# Side-chain swaps in a nanobody against an endo-beta-N-acetylglucosamidase-like protein

The target is a mannosyl-glycoprotein endo-beta-N-acetylglucosamidase-like domain-containing protein from Budviciaceae.

Target sequence: MLVMSIGFSSAWASTGTMNHQEYSLNDKLESLPDLRKYPSGTQRKKAFLNAVVPIIDKQNALIRQDREWLLRKRLSQAWSSKEIARLQQICSNYRMQCSSNPEKVKWTELLKRVDTLPTHLVVAQAAAESGWGTSKLAQVNNNLFGMRCGSKTCGEPGNIKGYSAYDTVDDSVRAYMLNMNSHGAYGKLRESRAELRSQGDTVTADHLVNKLGRYSERGASYSRFLQRVLDNNEHLIIQAQNDVETASIRDEF

Starting nanobody, numbered sequentially along the chain: QVQLQESGGGLVQAGGSLRLSCTASGRTDEVAKMGWFRQAPGKDREFVAAINLIDGSTDNAGSVKGRFTISRDNAKNTVYLQMNSLKPEDTAVYYCAASEGVSVFPLGEYDYWGQGTQVTVSS

Backbone model:
Amino acid sequence: MLVMSIGFSSAWASTGTMNHQEYSLNDKLESLPDLRKYPSGTQRKKAFLNAVVPIIDKQNALIRQDREWLLRKRLSQAWSSKEIARLQQICSNYRMQCSSNPEKVKWTELLKRVDTLPTHLVVAQAAAESGWGTSKLAQVNNNLFGMRCGSKTCGEPGNIKGYSAYDTVDDSVRAYMLNMNSHGAYGKLRESRAELRSQGDTVTADHLVNKLGRYSERGASYSRFLQRVLDNNEHLIIQAQNDVETASIRDEF
Amino acid sequence: QVQLQESGGGLVQAGGSLRLSCTASGRTDEVAKMGWFRQAPGKDREFVAAINLIDGSTDNAGSVKGRFTISRDNAKNTVYLQMNSLKPEDTAVYYCAASEGVSVFPLGEYDYWGQGTQVTVSS
């Protein structure tokens, strides 16, 4: 699987319960709005971006929290057993086996994996995979990125066989972003991001879009397509980020 | 705002061949997938073939596997359906369809449709 695979899935009515507890179902997006009721073009794109961009930004915030913790702790001479357990859990999430002795952890490799992904890049990938959220896979399985699974029990009976199904849109975004941060197919992306970090440069979608692909012409073709999506929709994505940030400040949660 | 225009339909004898073309115009640079569907009189529209314009992969309905081939011309925004070994049951109006997503599946997921071109296979 891969974004290129292949070559390799009303919730708005429940917003009134979002203030109840930290991890209620209303804190996550259980399904996309019905994007097909919007005409194709700017209205549909805005509806999609307003739903998905906040989810990506939330995942990046969680990744950043872990990264900043790792950066502080790698310099520490004092580790509690609880902190070692957290380190090992982070490593496991990113498909690494880490020593219980922090001095023996492959910190350079871990920090290449535990890092944020440009929101513009991730949302463009979701748009390209799902047709701006209109695909049945996105609408029914919450699968925005065409993620496949190897088990015939993945996806629900009667759904699209061979594709993952997620309880929430948040779950699919998290799974995909972890895949980019751990799977070997994205190794070039991670190396390029690490290089930009070491040079003090801003990490942008434009820097990384050409690093998504395999080494084949199919990978290059995907990168060119995604670059067009980025270029054509840059202003709408920026607007979606600004609208989320402004609403968050004003609403005083 | 993608327009699709089919061409190449017509009358052909059983066992013959025909090549359909579908040219996309308008805002085509975000079209990710194109396909062919067909509808015989009194029957539901059915999937025939699709091509992923990003990676070139194709999918064919079982009823036409081995006989029909979908392909593309990247430079012309055109996809083709090469139909060989035609049978009378292939008689239908053939429609081109397009989507901005690659993970769309048969029928009901494509946003853009052509007007259709008639294919008639005589015995």

Every structure and binding outcome described here was computed, not measured.

## Mutant 1: Ala32Gly + Gly101Val

The binder was altered by Ala32Gly + Gly101Val, and its predicted grip loosened relative to the starting design, the first reference.

Ala32 in CDR1 had packed against target Phe225, while Gly101 in CDR3 had grazed the target from Ala128 to Gly131. The mutant could not be placed reliably. Glycine removes the methyl group that met the aromatic ring, and branched valine may be too bulky so near the target, so either swap could have been responsible. Both were dropped.

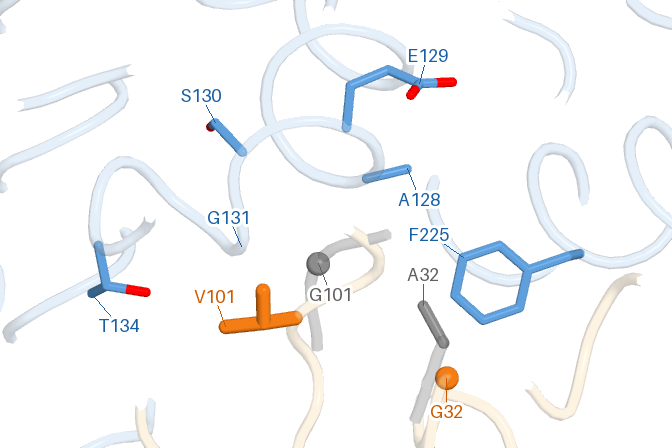
Gly101Val and Ala32Gly near target Ala128 to Gly131 and Phe225, with old side chains gray, new ones orange and target residues blue. Dashes in these pictures mark polar contacts in a single prediction; the text goes by what most predictions agree on, which may be fewer bonds.

## Mutant 2: Gly101Asp + Val102Ile + Gly108Ser + Asp111Leu

Following Gly101Asp + Val102Ile + Gly108Ser + Asp111Leu, all in CDR3, the nanobody was predicted to bind more weakly.

In the reference, Val102 made backbone-to-backbone hydrogen bonds with target Ala128 and Glu129, Asp111 formed a salt bridge with target Arg36, and Gly108 had no lasting contact. The mutant's position was uncertain. Plausible costs were the negative charge introduced at 101, near target Glu129, and the charge removed at 111, but neither was tested alone. The reference stood.

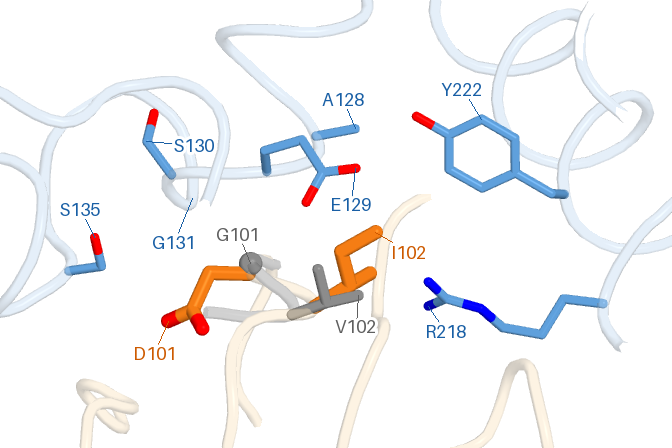
Val102Ile and Gly101Asp beside target Ala128 to Gly131, Arg218 and Tyr222.

## Mutant 3: Asn52Tyr + Ile54Asn

The CDR2 mutant Asn52Tyr + Ile54Asn behaved in the model as a badly compromised binder.

Ile54 had rested on target Tyr222 and Phe225, with its backbone hydrogen-bonded to target Ser221. Asn52 had made no consistent contact. No trustworthy arrangement emerged for the mutant. Polar asparagine is probably a poor partner for that aromatic patch, although the bulky tyrosine at 52 may also have disturbed the loop. Neither swap was kept.

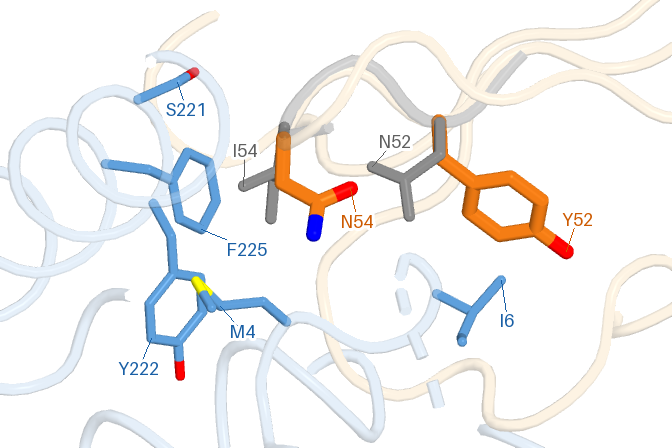
Ile54Asn and Asn52Tyr laid onto the reference pose, with target Ser221, Tyr222 and Phe225.

## Mutant 4: Ser57Val + Val104Leu

By the model's reckoning, Ser57Val + Val104Leu was a stronger binder than the reference.

Neither original residue had engaged the target steadily. Val57 in CDR2 now just brushed target Arg218, and Leu104 in CDR3 remained uninvolved, but the whole nanobody shifted. Its Glu30 gained packing on target Asn232, Ile54 packed on target Ser221, and Glu100 hydrogen-bonded to target Trp132. In exchange, Val102 and Ser103 lost their backbone bonds to target Glu129, and Glu109 lost its bond to the backbone of target Lys136.

The benefit may therefore have come indirectly, through how the loops sat. This mutant became the reference.

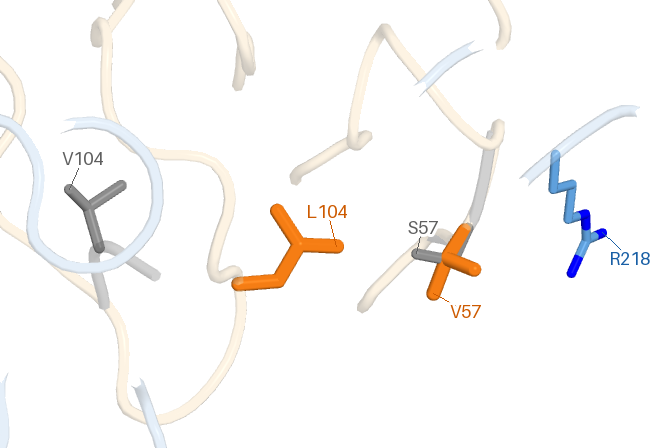
Val104Leu and Ser57Val with target Arg218, the old binder laid onto the new pose.

## Mutant 5: Glu100Leu + Tyr112Gln

With Glu100Leu + Tyr112Gln in CDR3, predicted binding deteriorated.

Leu100 still packed against target Trp132 but could not supply glutamate's hydrogen bond. Position 112 traded the other way, exchanging tyrosine's packing on target Ser40 for a hydrogen bond from glutamine. The nanobody also moved, and its Val102 lost packing on target Ala128 and Phe225, as did Phe105 on target Tyr163. The cost may have been spread across the loop, and both swaps were discarded.

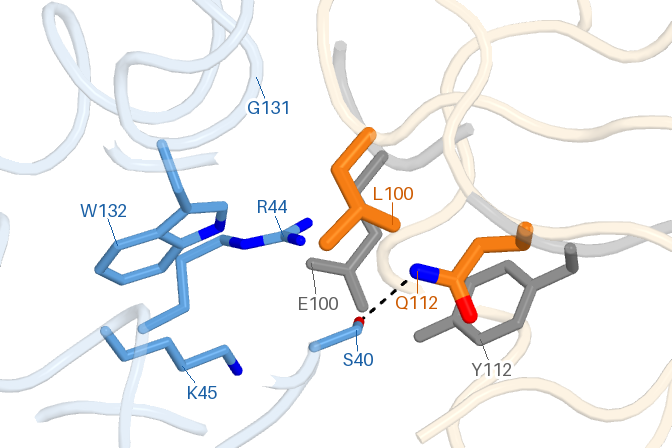
Glu100Leu and Tyr112Gln with target Ser40, Arg44, Lys45 and Trp132.

## Mutant 6: Phe105Thr

The single CDR3 swap Phe105Thr tightened the binder's predicted hold.

Phe105 had packed against target Tyr163 and made a backbone hydrogen bond to it, whereas Thr105 had no persistent partner. The contacts did not explain the gain. A smaller, more polar residue may have let the loop settle more comfortably, a reminder that a visible contact is not always worth preserving. Thr105 was carried forward.

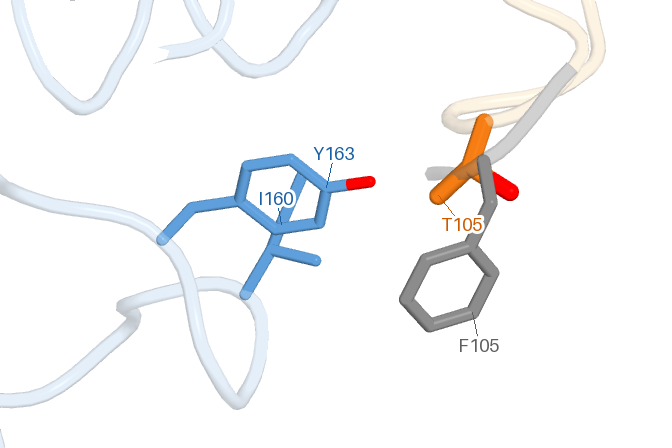
Phe105Thr near target Ile160 and Tyr163.

## Mutant 7: Val102His + Asp111Ile

After Val102His + Asp111Ile, the nanobody was expected to bind far more weakly.

Val102 had nestled against target Ala128, Glu129 and Phe225, with a backbone bond to Ala128. Asp111 by this stage formed a salt bridge with target Arg44 and packed on target Ser40. The model found no dependable fit for the mutant. Histidine's polar ring may not suit the space valine filled, and isoleucine cannot pair with arginine's charge. The reference was retained.

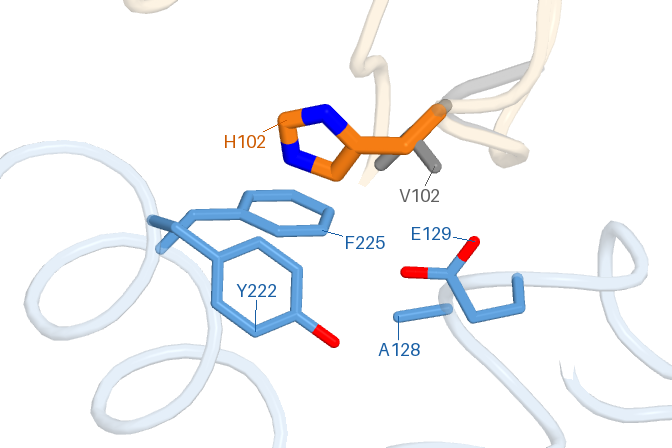
Val102His among target Ala128, Glu129, Tyr222 and Phe225.

## Mutant 8: Val31Leu + Gly101Ala + Val102Ile + Leu107Ser

Val31Leu + Gly101Ala + Val102Ile + Leu107Ser behaved as an improved binder in the prediction.

In CDR3, Ala101 packed on target Ser130, where glycine had only skimmed the surface nearby. Ile102 kept valine's contacts, reached target Tyr222 and restored the backbone bond to target Glu129. Neighbouring Ser103 also bonded to Glu129 again. In CDR1, Glu30 gained packing on target Val229, while Leu31, like valine before it, scarcely reached target Phe225. Position 107 stayed out of contact, and Glu100 lost its hydrogen bond to target Trp132.

The extra carbon at each of 101 and 102 plausibly filled small gaps, though no swap was isolated. Ile102 had also appeared in mutant 2, which suggests that its companions caused that setback. All four swaps entered the reference.

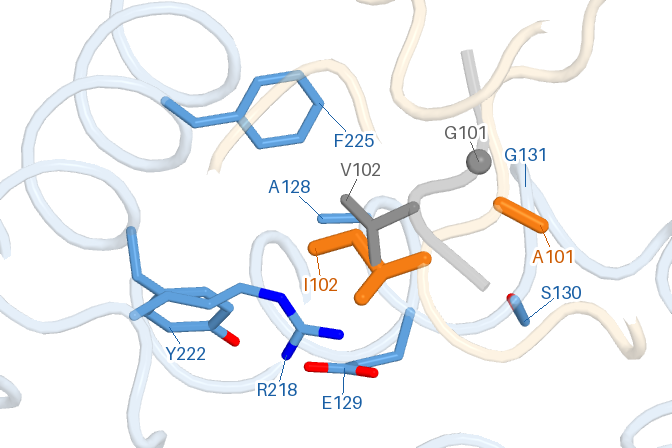
Val102Ile and Gly101Ala against target Ala128 to Gly131, Tyr222 and Phe225.

## Mutant 9: Ile102Trp + Ser103Phe + Glu109Leu + Tyr112Leu

The model judged Ile102Trp + Ser103Phe + Glu109Leu + Tyr112Leu a much weaker binder than the reference.

Ile102 and Ser103 had held CDR3 against target Ala128 and Glu129, and Tyr112 had both packed on and hydrogen-bonded to target Ser40. Glu109 had lacked a regular partner. The mutant's placement was unresolved. Large aromatic side chains at 102 and 103 could prevent the close approach that backbone hydrogen bonds require, and leucine at 112 lacks tyrosine's hydroxyl. None of the swaps was adopted.

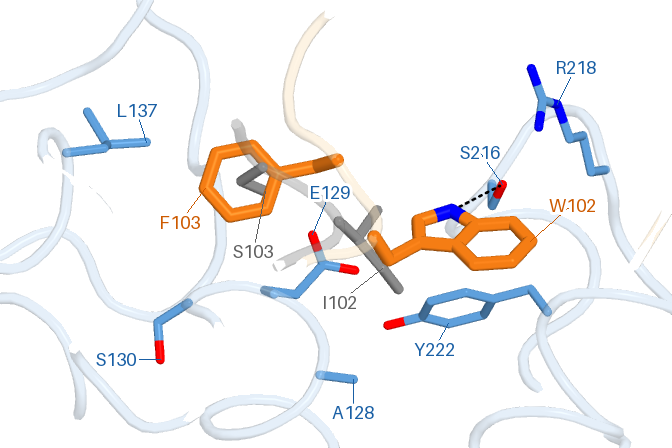
Ile102Trp and Ser103Phe near target Ala128, Glu129, Leu137 and Tyr222.

## Mutant 10: Glu109Asp

With Glu109Asp in CDR3, computed binding remained about the same.

Unlike the unengaged glutamate, Asp109 packed on target Ser135 and Lys136 and hydrogen-bonded to the Lys136 backbone. These contacts brought no clear advantage, perhaps because polar interactions at an exposed edge compete with water. The reference kept Glu109.

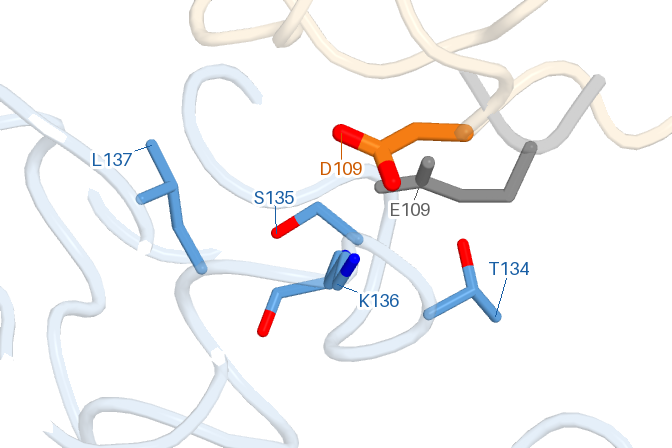
Glu109Asp beside target Thr134, Ser135, Lys136 and Leu137.

## Mutant 11: Asp29Glu + Glu30Leu

Altering CDR1 by Asp29Glu + Glu30Leu greatly loosened the modelled grip.

Glu30 had been a hub, forming a salt bridge with target Lys45, hydrogen-bonding to target Trp132, Asn232 and Asn233, and packing on target Val229. Asp29 had bonded to Asn232 and, through its backbone, to target Arg228. No convincing complex was obtained. Leucine can reproduce none of the carboxylate's polar interactions, making it the likelier culprit, although lengthening residue 29 may have contributed. Both swaps were set aside.

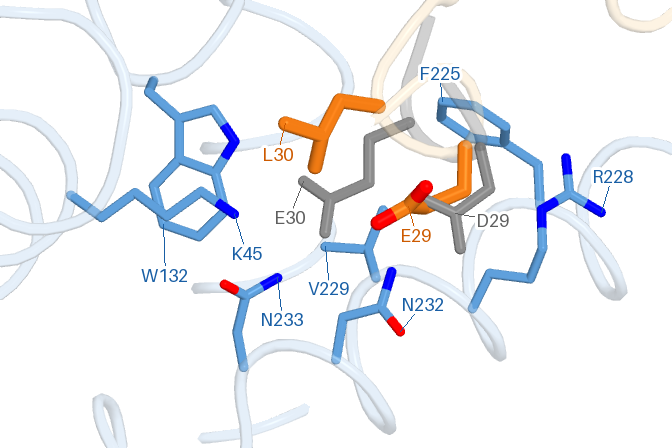
Glu30Leu and Asp29Glu laid onto the reference pose, with target Lys45, Trp132, Arg228, Asn232 and Asn233.

## Mutant 12: Arg27Tyr + Asn52His + Ile54Val + Glu109Leu

Following Arg27Tyr + Asn52His + Ile54Val + Glu109Leu, predicted binding was far weaker.

Arg27 in CDR1 had sat near the like charge of target Lys45, so replacing it might have relieved repulsion. Ile54 had packed on target Ser221 and Phe225, while Asn52 and Glu109 had no stable contacts. The mutant could not be located with confidence. Shortening residue 54 or placing a ring at 52 may have outweighed any relief, but the effects could not be separated. The reference was unchanged.

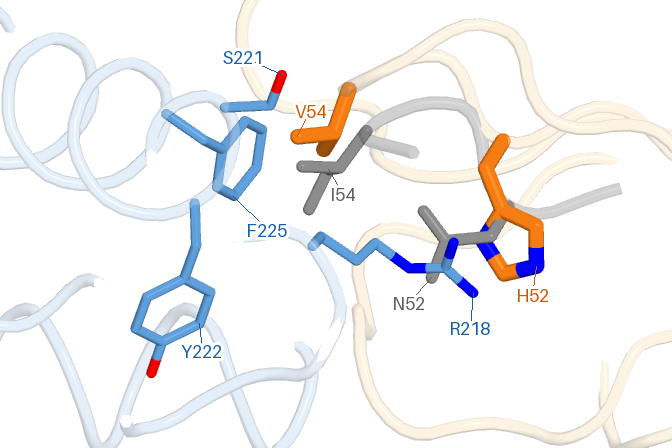
Ile54Val and Asn52His near target Arg218, Ser221, Tyr222 and Phe225.

## Mutant 13: Asn52Ser

The CDR2 mutant Asn52Ser came out of the calculation as a poorer binder.

Neither asparagine nor serine touched the target consistently, yet contacts vanished elsewhere. Glu30 stopped packing on target Val229, Ala101 left target Ser130, and Ile102 lost its backbone bond to target Glu129. Asn52 may help organize the nanobody's own loops, which would also fit the setbacks involving tyrosine and histidine here. It stayed in place.

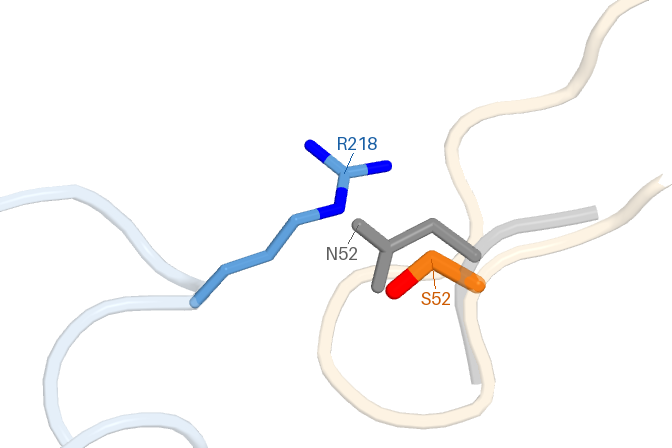
Asn52Ser with target Arg218.

## Mutant 14: Asp111Glu

With Asp111Glu in CDR3, predicted binding deteriorated sharply.

Asp111 had formed a salt bridge with target Arg44, whereas Glu111 hydrogen-bonded to target Thr134 instead. The charge was conserved, so side-chain length and placement apparently mattered too. The swap was rejected.

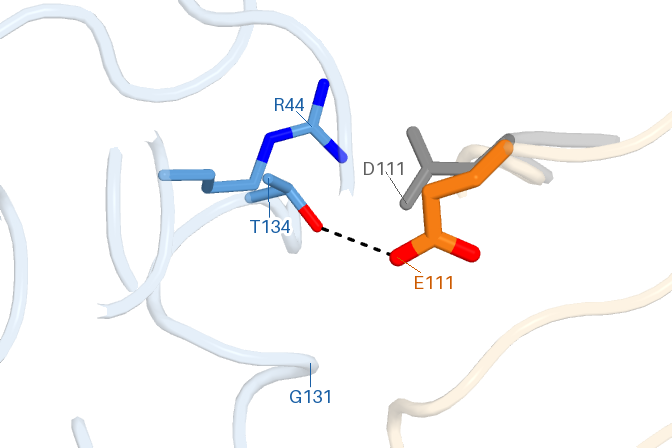
Asp111Glu with target Arg44, Gly131 and Thr134.

## The resulting design and what the target wants

The best design was mutant 8, which carried Val31Leu + Ser57Val + Gly101Ala + Val102Ile + Val104Leu + Phe105Thr + Leu107Ser relative to the start. It was predicted to bind far better than the starting nanobody, with a confidently modelled interface.

Final sequence: QVQLQESGGGLVQAGGSLRLSCTASGRTDELAKMGWFRQAPGKDREFVAAINLIDGVTDNAGSVKGRFTISRDNAKNTVYLQMNSLKPEDTAVYYCAASEAISLTPSGEYDYWGQGTQVTVSS

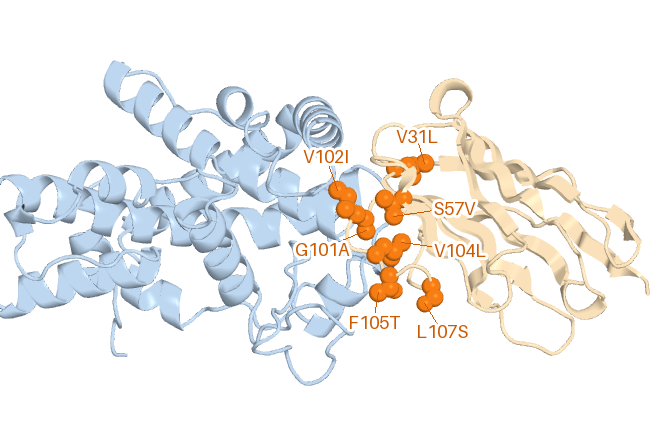
The final complex, with the target pale blue, the binder pale orange and side chains that differ from the start as orange spheres.

The predictions favored compact nonpolar side chains against the target's helical surfaces. Binder Ala32 and Ile54 met target Phe225, Ala101 met target Ser130, and Ile102 fitted among target Ala128, Glu129, Tyr222 and Phe225. A small Ser103 accompanied close backbone pairing with Glu129.

They also favored precisely placed acids: binder Glu30 for target Lys45 and its polar neighbours, Asp29 for target Asn232, and Asp111, rather than glutamate, for target Arg44. Binder Glu100 on target Trp132 and Tyr112 on target Ser40 completed the main contacts. Without touching the target steadily, Asn52 was preferred to serine and Thr105 to phenylalanine.

The changes to avoid, by these predictions, were bulky or charged residues at 101, rings at 102 and 103, smaller or polar residues at 54, and nonpolar replacements for the acids at 30 and 111. Those warnings came from combined swaps, so they are less certain than the single-swap results at 52, 105 and 111.